Target, a bacterial glutaredoxin: MSTTHEKIDQIVKGHPVVLFMKGTAQFPMCGFSGRAIQILKACGVDKPHTVNVLEDDEIRQGIKDYANWPTIPQLYVKGEFIGGSDIMMEMYQSGELQPLLAA

Starting nanobody: QVQLVESGGGLVQPGRSLRLSCAASGYTFIILRMAWYRQAPGKQRELVASILSIGYTNYADSVKGRFTISRDNGKNTVYLQMNSLKPEDTAVYYCNVDASSYWGQGTQVTVSS

Backbone model:
């Protein structure tokens, strides 16, 4: 068990909505991360907890191993990994994401 | 290399049941979302039901109470139990995983008296 894994675990369990992303909510550094933030705003999540993986290479690599998922962004809701940008987009367009985030 | 194999379609009378299966293979990562879509002749493909790896489900209004989605994470297989079938359920049914752009051939469901 790594200290990076423990840190990630504390982050995802410590906040109701966590997004690991490239950049910040105000200044996303990647189109996929930017879209993920806009989807959350459209779902009424005003202040998700964001983690900028560009500032921490251990977190950037560690989150991929933690989730067994190869890409950024990564959305966590109530400590559970939900998906990345493509899954978020599909769930938003279909109406699946909004009630998951409201619950 | 990912492969999706749908099965379980057929011709049935209204009110009958069918159970669809879709096995996914070639994945090296967790499959987060499995879903059934359908496309009737001359219509757009539409979501029927979805299920997340954590068990959260969603259904189109037209199938709520009649269809049940389930998954076996150990086999990477998603199922659709379709009860009380109606002629308007006639379509080709497709599974999809993780919002992939890949679509297989699907399985035909025909509900006709």
């Amino acid at each position: 068990m790594s200290t990076t894994h423990e840190k990630i675990d504390q982050i995802v369990k410590g906040h109701p909505v966590v997004l690991f992303m490239k950049g910040t909510a105000q200044f996303p550094m990647c189109g996929f991360s930017g879209r993920a933030i806009q989807i959350l705003k459209a779902c009424g999540v005003d202040k998700p907890h964001t983690v900028n993986v560009l500032e921490d290479d251990e977190i950037r690599q560690g989150i991929k191993d933690y989730a067994n998922w190869p890409t950024i962004p990564q959305l966590y809701v109530k400590g559970e990994f939900i998906g990345g940008s493509d899954i978020m987009m599909e769930m938003y367009q279909s109406g699946e994401l909004q009630p998951l985030l409201a619950a | 290399q990912v492969q999706l194999v749908e099965s379980g379609g057929g011709l049935v009378q209204p009110g009958r049941s069918l159970r669809l299966s879709c096995a996914a293979s070639g994945y090296t990562f967790i499959i987060l979302r499995m879903a059934w879509y359908r496309q009737a002749p001359g219509k757009q493909r539409e979501l029927v039901a979805s299920i997340l790896s954590i068990g959260y489900t969603n259904y189109a209004d037209s199938v709520k109470g009649r269809f049940t989605i389930s998954r076996d994470n150990g086999k990477n297989t998603v199922y659709l139990q379709m009860n009380s079938l109606k002629p308007e359920d006639t379509a080709v049914y497709y599974c999809n995983v993780d919002a992939s752009s890949y679509w297989g051939q699907g399985t035909q469901v025909t509900v006709s008296s």

The target site combines a hydrophobic patch (Trp69, Phe81, Ile87, Met91, Leu100) with the acidic Glu80, Glu90 and Glu96. All three binder CDR loops reach it, along with framework residues Tyr37 and Leu47. Numbering is sequential along each chain and follows no antibody scheme. Every structure and outcome here is a computed prediction, untested by experiment.

Each mutant is made from and compared with the reference, the best design so far.

## Mutant 1: positions 32 and 99

The replacements are leucine 32 to proline in CDR1 and alanine 99 to glycine in CDR3. Leu32 touches target Trp69, Phe81 and Ile87, and Ala99 touches target Ile87 and Glu90. Predicted verdict: strongly destabilizing for binding. No reliable pose emerges. Lost packing or altered loop shape could be responsible, through either replacement.

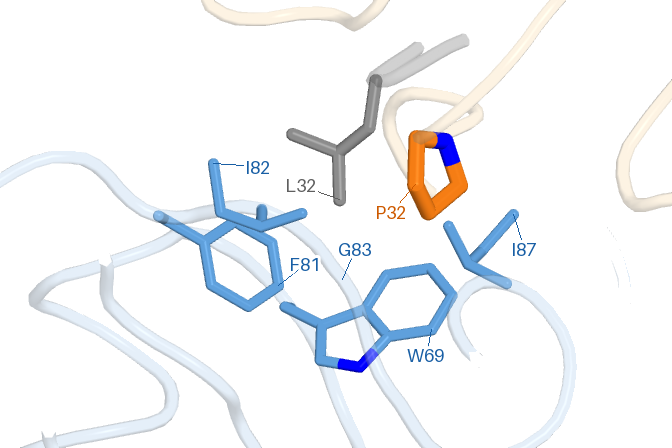
Leucine 32 to proline, with the old side chain gray, the new one orange, and target residues including Trp69, Phe81 and Ile87 blue. In every panel, a dashed line is a polar contact in that particular model; the text goes by what most predictions agree on, which may be fewer bonds.

## Mutant 2: position 52

Leucine 52 to threonine changes a CDR2 residue resting against target Met91. With this replacement, binding is likely to be much poorer. The binder cannot be placed with confidence; a short, polar side chain probably covers methionine poorly.

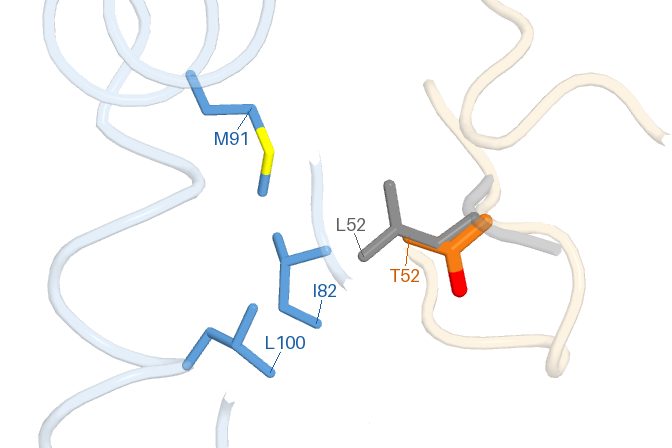
Leucine 52 to threonine, overlaid on the earlier pose, with target Ile82, Met91 and Leu100.

## Mutant 3: position 29

Phenylalanine 29 to isoleucine alters CDR1 where it meets target Asn68 and Pro70. The complex is likely looser than with the reference. Ile29 keeps target Pro70 and trades Asn68 for Trp69, which does not obviously explain the loss.

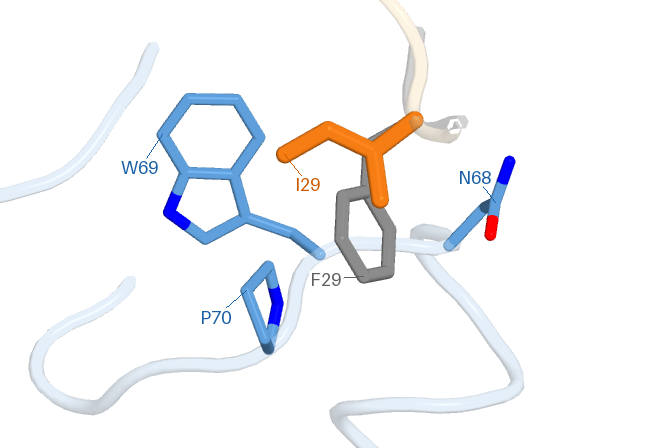
Phenylalanine 29 to isoleucine, with target Asn68, Trp69 and Pro70.

## Mutant 4: position 98

Aspartate 98 to tyrosine changes a CDR3 residue lying against target Trp69 and Ile87. The replacement appears highly detrimental to predicted binding. The pose is uncertain, perhaps because the ring needs more room than this spot offers.

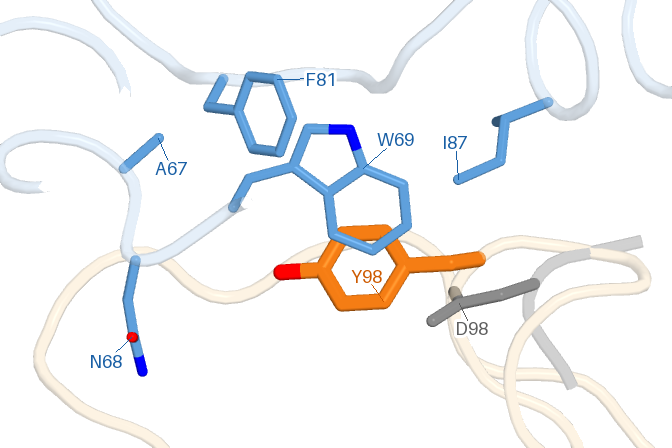
Aspartate 98 to tyrosine, with target Trp69, Phe81 and Ile87.

## Mutant 5: position 56

Tyrosine 56 to phenylalanine removes the hydroxyl from a CDR2 ring touching target Leu100. Carrying it, the binder is predicted to bind better than the reference. Phe56 meets both target Pro99 and Leu100, a nonpolar pair that plausibly prefers a nonpolar ring. This mutant becomes the reference.

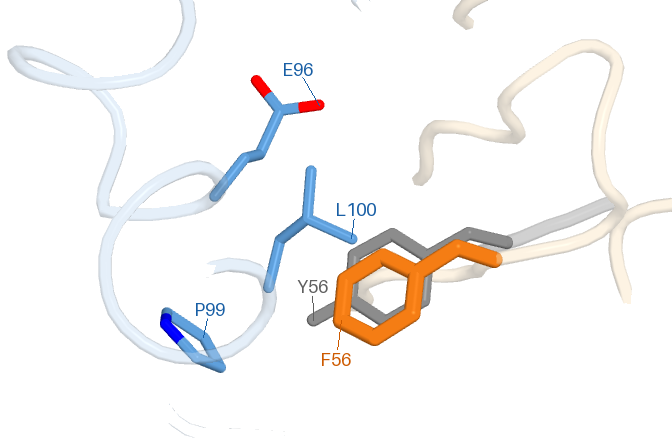
Tyrosine 56 to phenylalanine, with target Glu96, Pro99 and Leu100.

## Mutant 6: position 54

Isoleucine 54 to leucine moves a methyl branch in a CDR2 residue that contacts target Glu80. Predicted verdict: strongly destabilizing for binding. No dependable pose is found. Size and hydrophobicity hardly change, so side-chain shape may matter here.

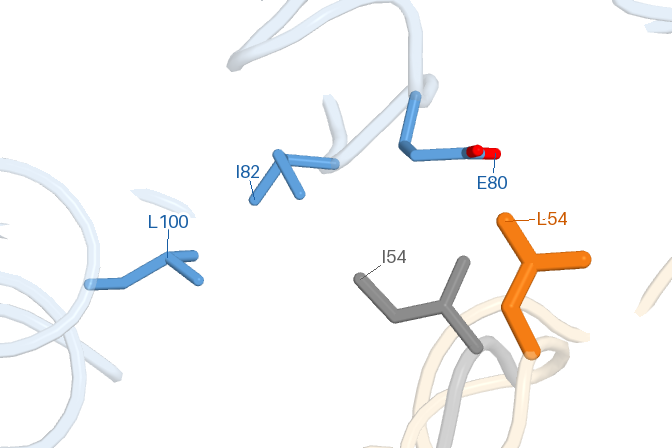
Isoleucine 54 to leucine, with target Glu80, Ile82 and Leu100.

## Mutant 7: position 56

Phenylalanine 56 to leucine puts an aliphatic group where the ring meets target Pro99 and Leu100. If it is made, binding is likely to be much poorer. The binder's placement is unresolved; leucine may lack the reach and flat face to cover both residues.

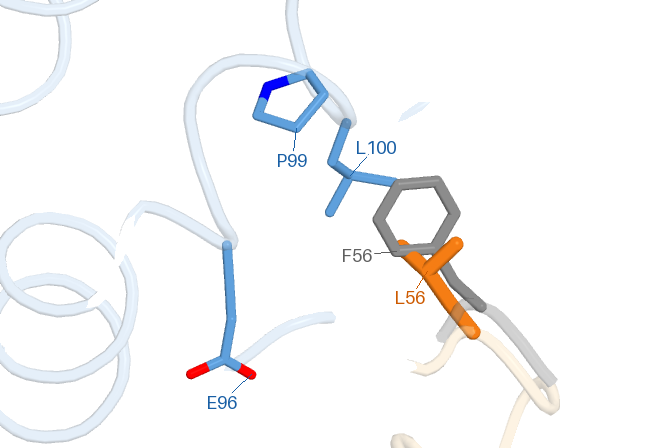
Phenylalanine 56 to leucine, with target Glu96, Pro99 and Leu100.

## Mutant 8: position 33

Arginine 33 to phenylalanine replaces the CDR1 residue that forms salt bridges with target Glu90 and Glu96. The complex is likely far looser than with the reference. There is no trustworthy pose, presumably because both carboxylates lose their positive partner.

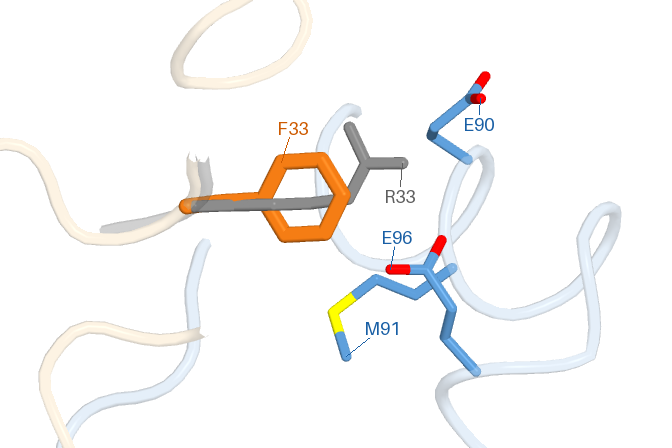
Arginine 33 to phenylalanine, overlaid on the earlier pose, with target Glu90, Met91 and Glu96.

## Mutant 9: position 58

Asparagine 58 to leucine changes a CDR2 residue beside target Glu96. The replacement appears detrimental to predicted binding. Leu58 keeps that contact and adds target Pro99, so the contacts alone do not account for the decline.

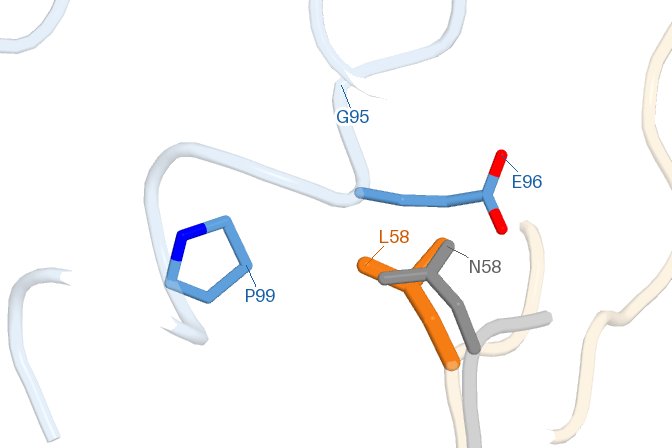
Asparagine 58 to leucine, with target Gly95, Glu96 and Pro99.

## Mutant 10: position 54

Isoleucine 54 to alanine shortens the side chain against target Glu80. Carrying it, the binder is expected to bind far worse than the reference. Ala54 still touches Glu80. Elsewhere, binder Leu52 gains target Ile82 and binder Asp98 gains target Trp69, while binder Phe56 loses target Pro99. Isoleucine may therefore help set how the binder sits.

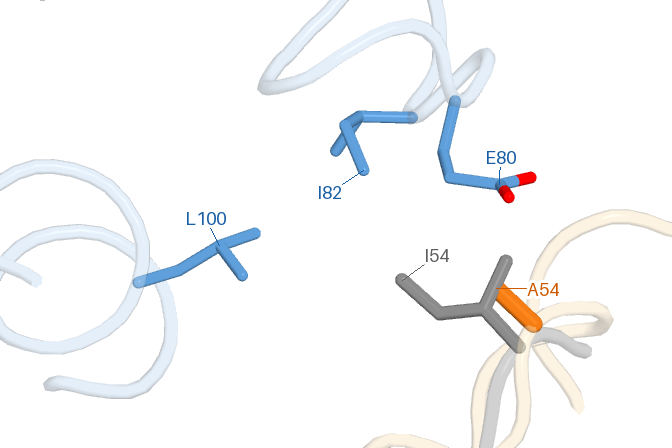
Isoleucine 54 to alanine, with target Glu80, Ile82 and Leu100.

## Mutant 11: position 98

Aspartate 98 to asparagine neutralizes a residue that touches target Ile87 in the reference. Predicted verdict: stabilizing for binding. Asn98 lies against both target Trp69 and Ile87, where an amide of similar shape is probably easier to bury than a charge. This mutant, which retains Phe56, becomes the reference.

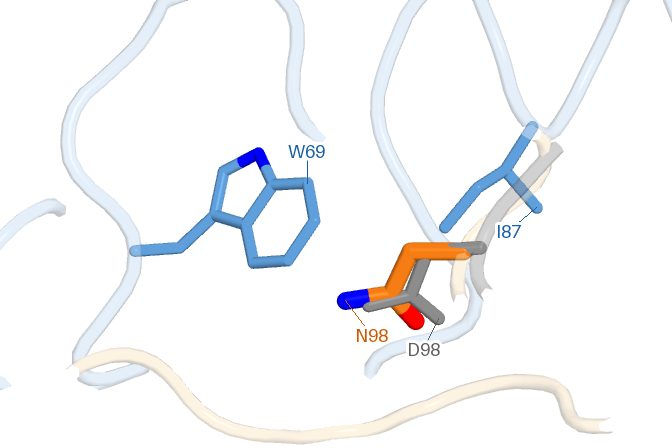
Aspartate 98 to asparagine, with target Trp69 and Ile87.

## Mutant 12: positions 33 and 56

The replacements are arginine 33 to histidine and phenylalanine 56 to histidine. Arg33 pairs with target Glu90 and Glu96 and touches Met91; Phe56 covers target Pro99 and Leu100. If both are made, binding is likely to be much poorer.

His33 touches target Ile87 and Met91 and hydrogen-bonds to Glu96, but both salt bridges are gone. His56 keeps only target Leu100, and binder Leu47 leaves target Glu96. Lost charge pairing and reduced packing could each contribute.

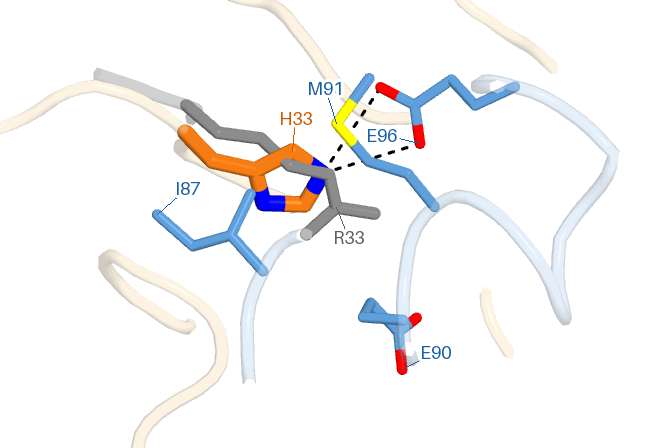
Arginine 33 to histidine, with target Ile87, Glu90, Met91 and Glu96.

## Mutant 13: positions 29 and 58

Phenylalanine 29 to glycine accompanies asparagine 58 to phenylalanine. In the reference, Phe29 touches target Trp69 and Pro70, and Asn58 touches target Glu96. The complex is likely tighter than with the reference.

Gly29 makes no lasting contact, while Phe58 spans target Gly95, Glu96 and Pro99. A broad ring may fit there better than leucine does, but neither replacement is tested alone, so neither can take the credit. Both enter the reference.

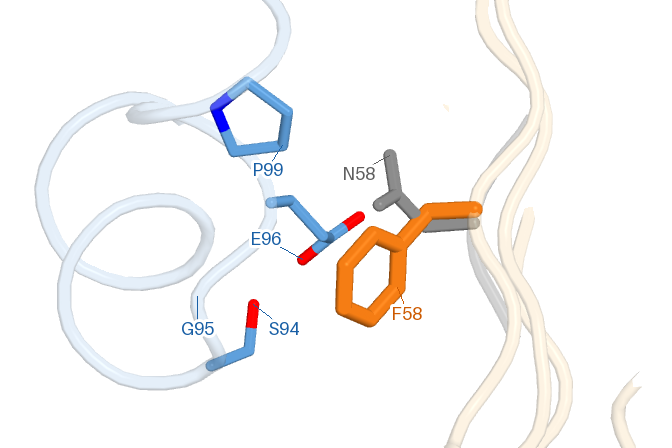
Asparagine 58 to phenylalanine, with target Ser94, Gly95, Glu96 and Pro99.

## Mutant 14: position 98

Asparagine 98 to threonine exchanges the amide against target Trp69 and Ile87 for a beta-branched side chain. The replacement appears highly detrimental to predicted binding. Thr98 keeps only target Ile87, and binder Ala99 loses its own contact with that residue. Neutrality seems insufficient without asparagine's shape.

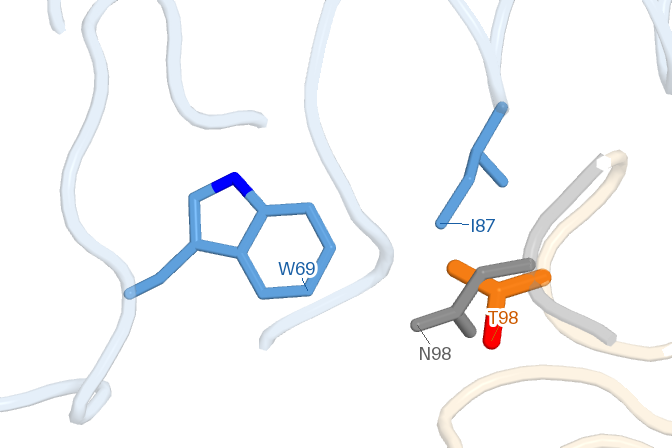
Asparagine 98 to threonine, with target Trp69 and Ile87.

## Mutant 15: position 56

Phenylalanine 56 to leucine replaces the ring on target Pro99 and Leu100, this time with binder Phe58 nearby. Carrying it, the binder is predicted to bind worse than the reference. Leu56 only grazes target Leu100, and Phe58 loses target Pro99, suggesting that the two rings support each other.

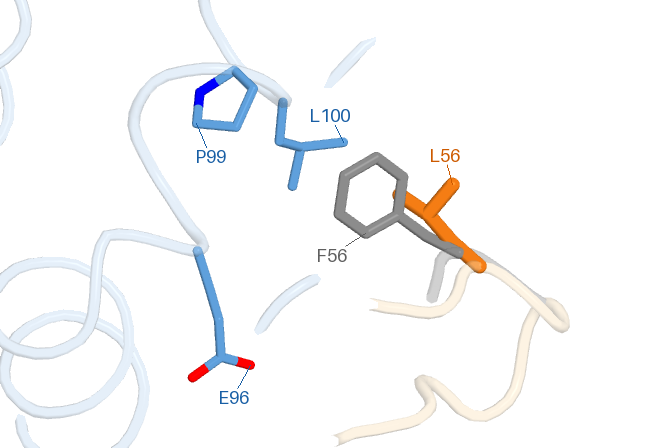
Phenylalanine 56 to leucine, with target Glu96, Pro99 and Leu100.

## Mutant 16: position 50

Serine 50 to tryptophan changes a CDR2 residue hydrogen-bonded to target Glu96. Predicted verdict: strongly destabilizing for binding. No convincing pose results. The hydroxyl is gone, and the large indole probably crowds the interface.

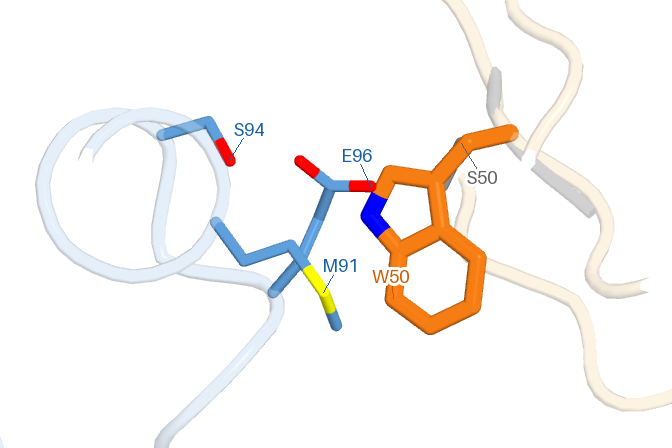
Serine 50 to tryptophan, overlaid on the earlier pose, with target Met91, Ser94 and Glu96.

## Mutant 17: positions 32 and 54

The replacements are leucine 32 to tyrosine and isoleucine 54 to arginine. Leu32 sits against target Trp69, Phe81 and Ile87, and Ile54 against target Glu80. If both are made, binding is likely to be poorer.

Tyr32 touches target Ala67 and hydrogen-bonds to its backbone, keeping Trp69 and Phe81 but losing Ile87. Arg54 contacts target Glu80 without forming a salt bridge. The new bond may not repay the altered packing, though the two effects cannot be separated.

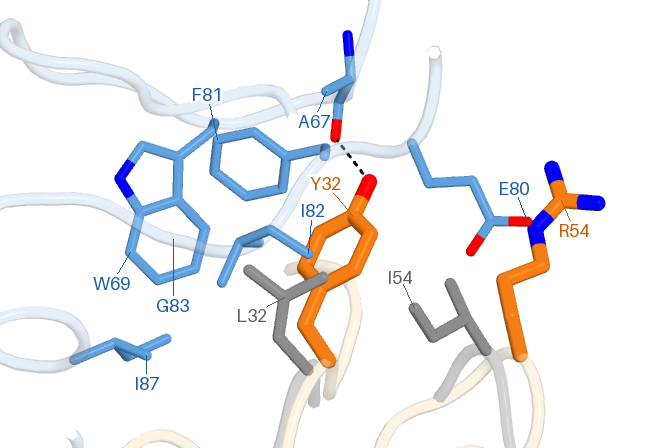
Leucine 32 to tyrosine and isoleucine 54 to arginine, with target Ala67, Trp69, Glu80, Phe81 and Ile87.

## Final design

The best design is mutant 13, predicted to bind far better than the start. It carries phenylalanine 29 to glycine, tyrosine 56 to phenylalanine, asparagine 58 to phenylalanine and aspartate 98 to asparagine.

Final sequence: QVQLVESGGGLVQPGRSLRLSCAASGYTGIILRMAWYRQAPGKQRELVASILSIGFTFYADSVKGRFTISRDNGKNTVYLQMNSLKPEDTAVYYCNVNASSYWGQGTQVTVSS

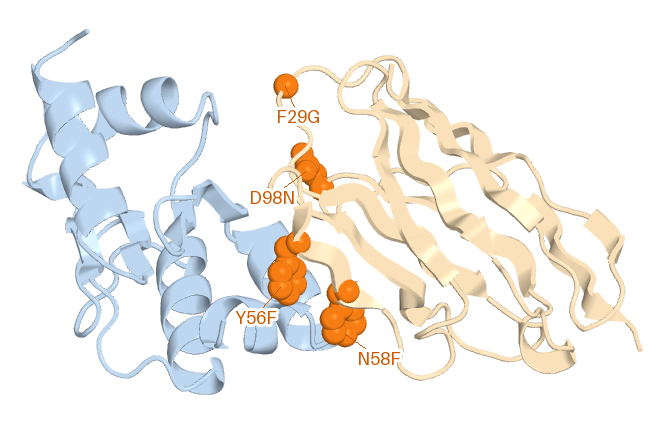
The final complex, with the target pale blue, the binder pale orange, and side chains that differ from the start as orange spheres.

## What the target wants

At target Glu90 and Glu96, the predictions favor charged and polar partners. Binder Arg33 bridges both, Tyr37 hydrogen-bonds to the first, and the small Ser50 to the second.

Around these, they favor closely fitted packing: binder Leu32 on target Trp69, Phe81 and Ile87, Leu52 on target Met91, and Ile54 on target Glu80. Position 56 does best with phenylalanine over target Pro99 and Leu100, and position 98 with a neutral amide against target Trp69 and Ile87. Binder Phe58 is favored at least in combination with Gly29.

The predictions argue against removing the charge at 33, adding bulk at 50 or 98, and putting a small polar residue at 52. Even conservative choices fare poorly, including leucine at 54 or 56 and threonine at 98, so shape appears to matter alongside chemistry.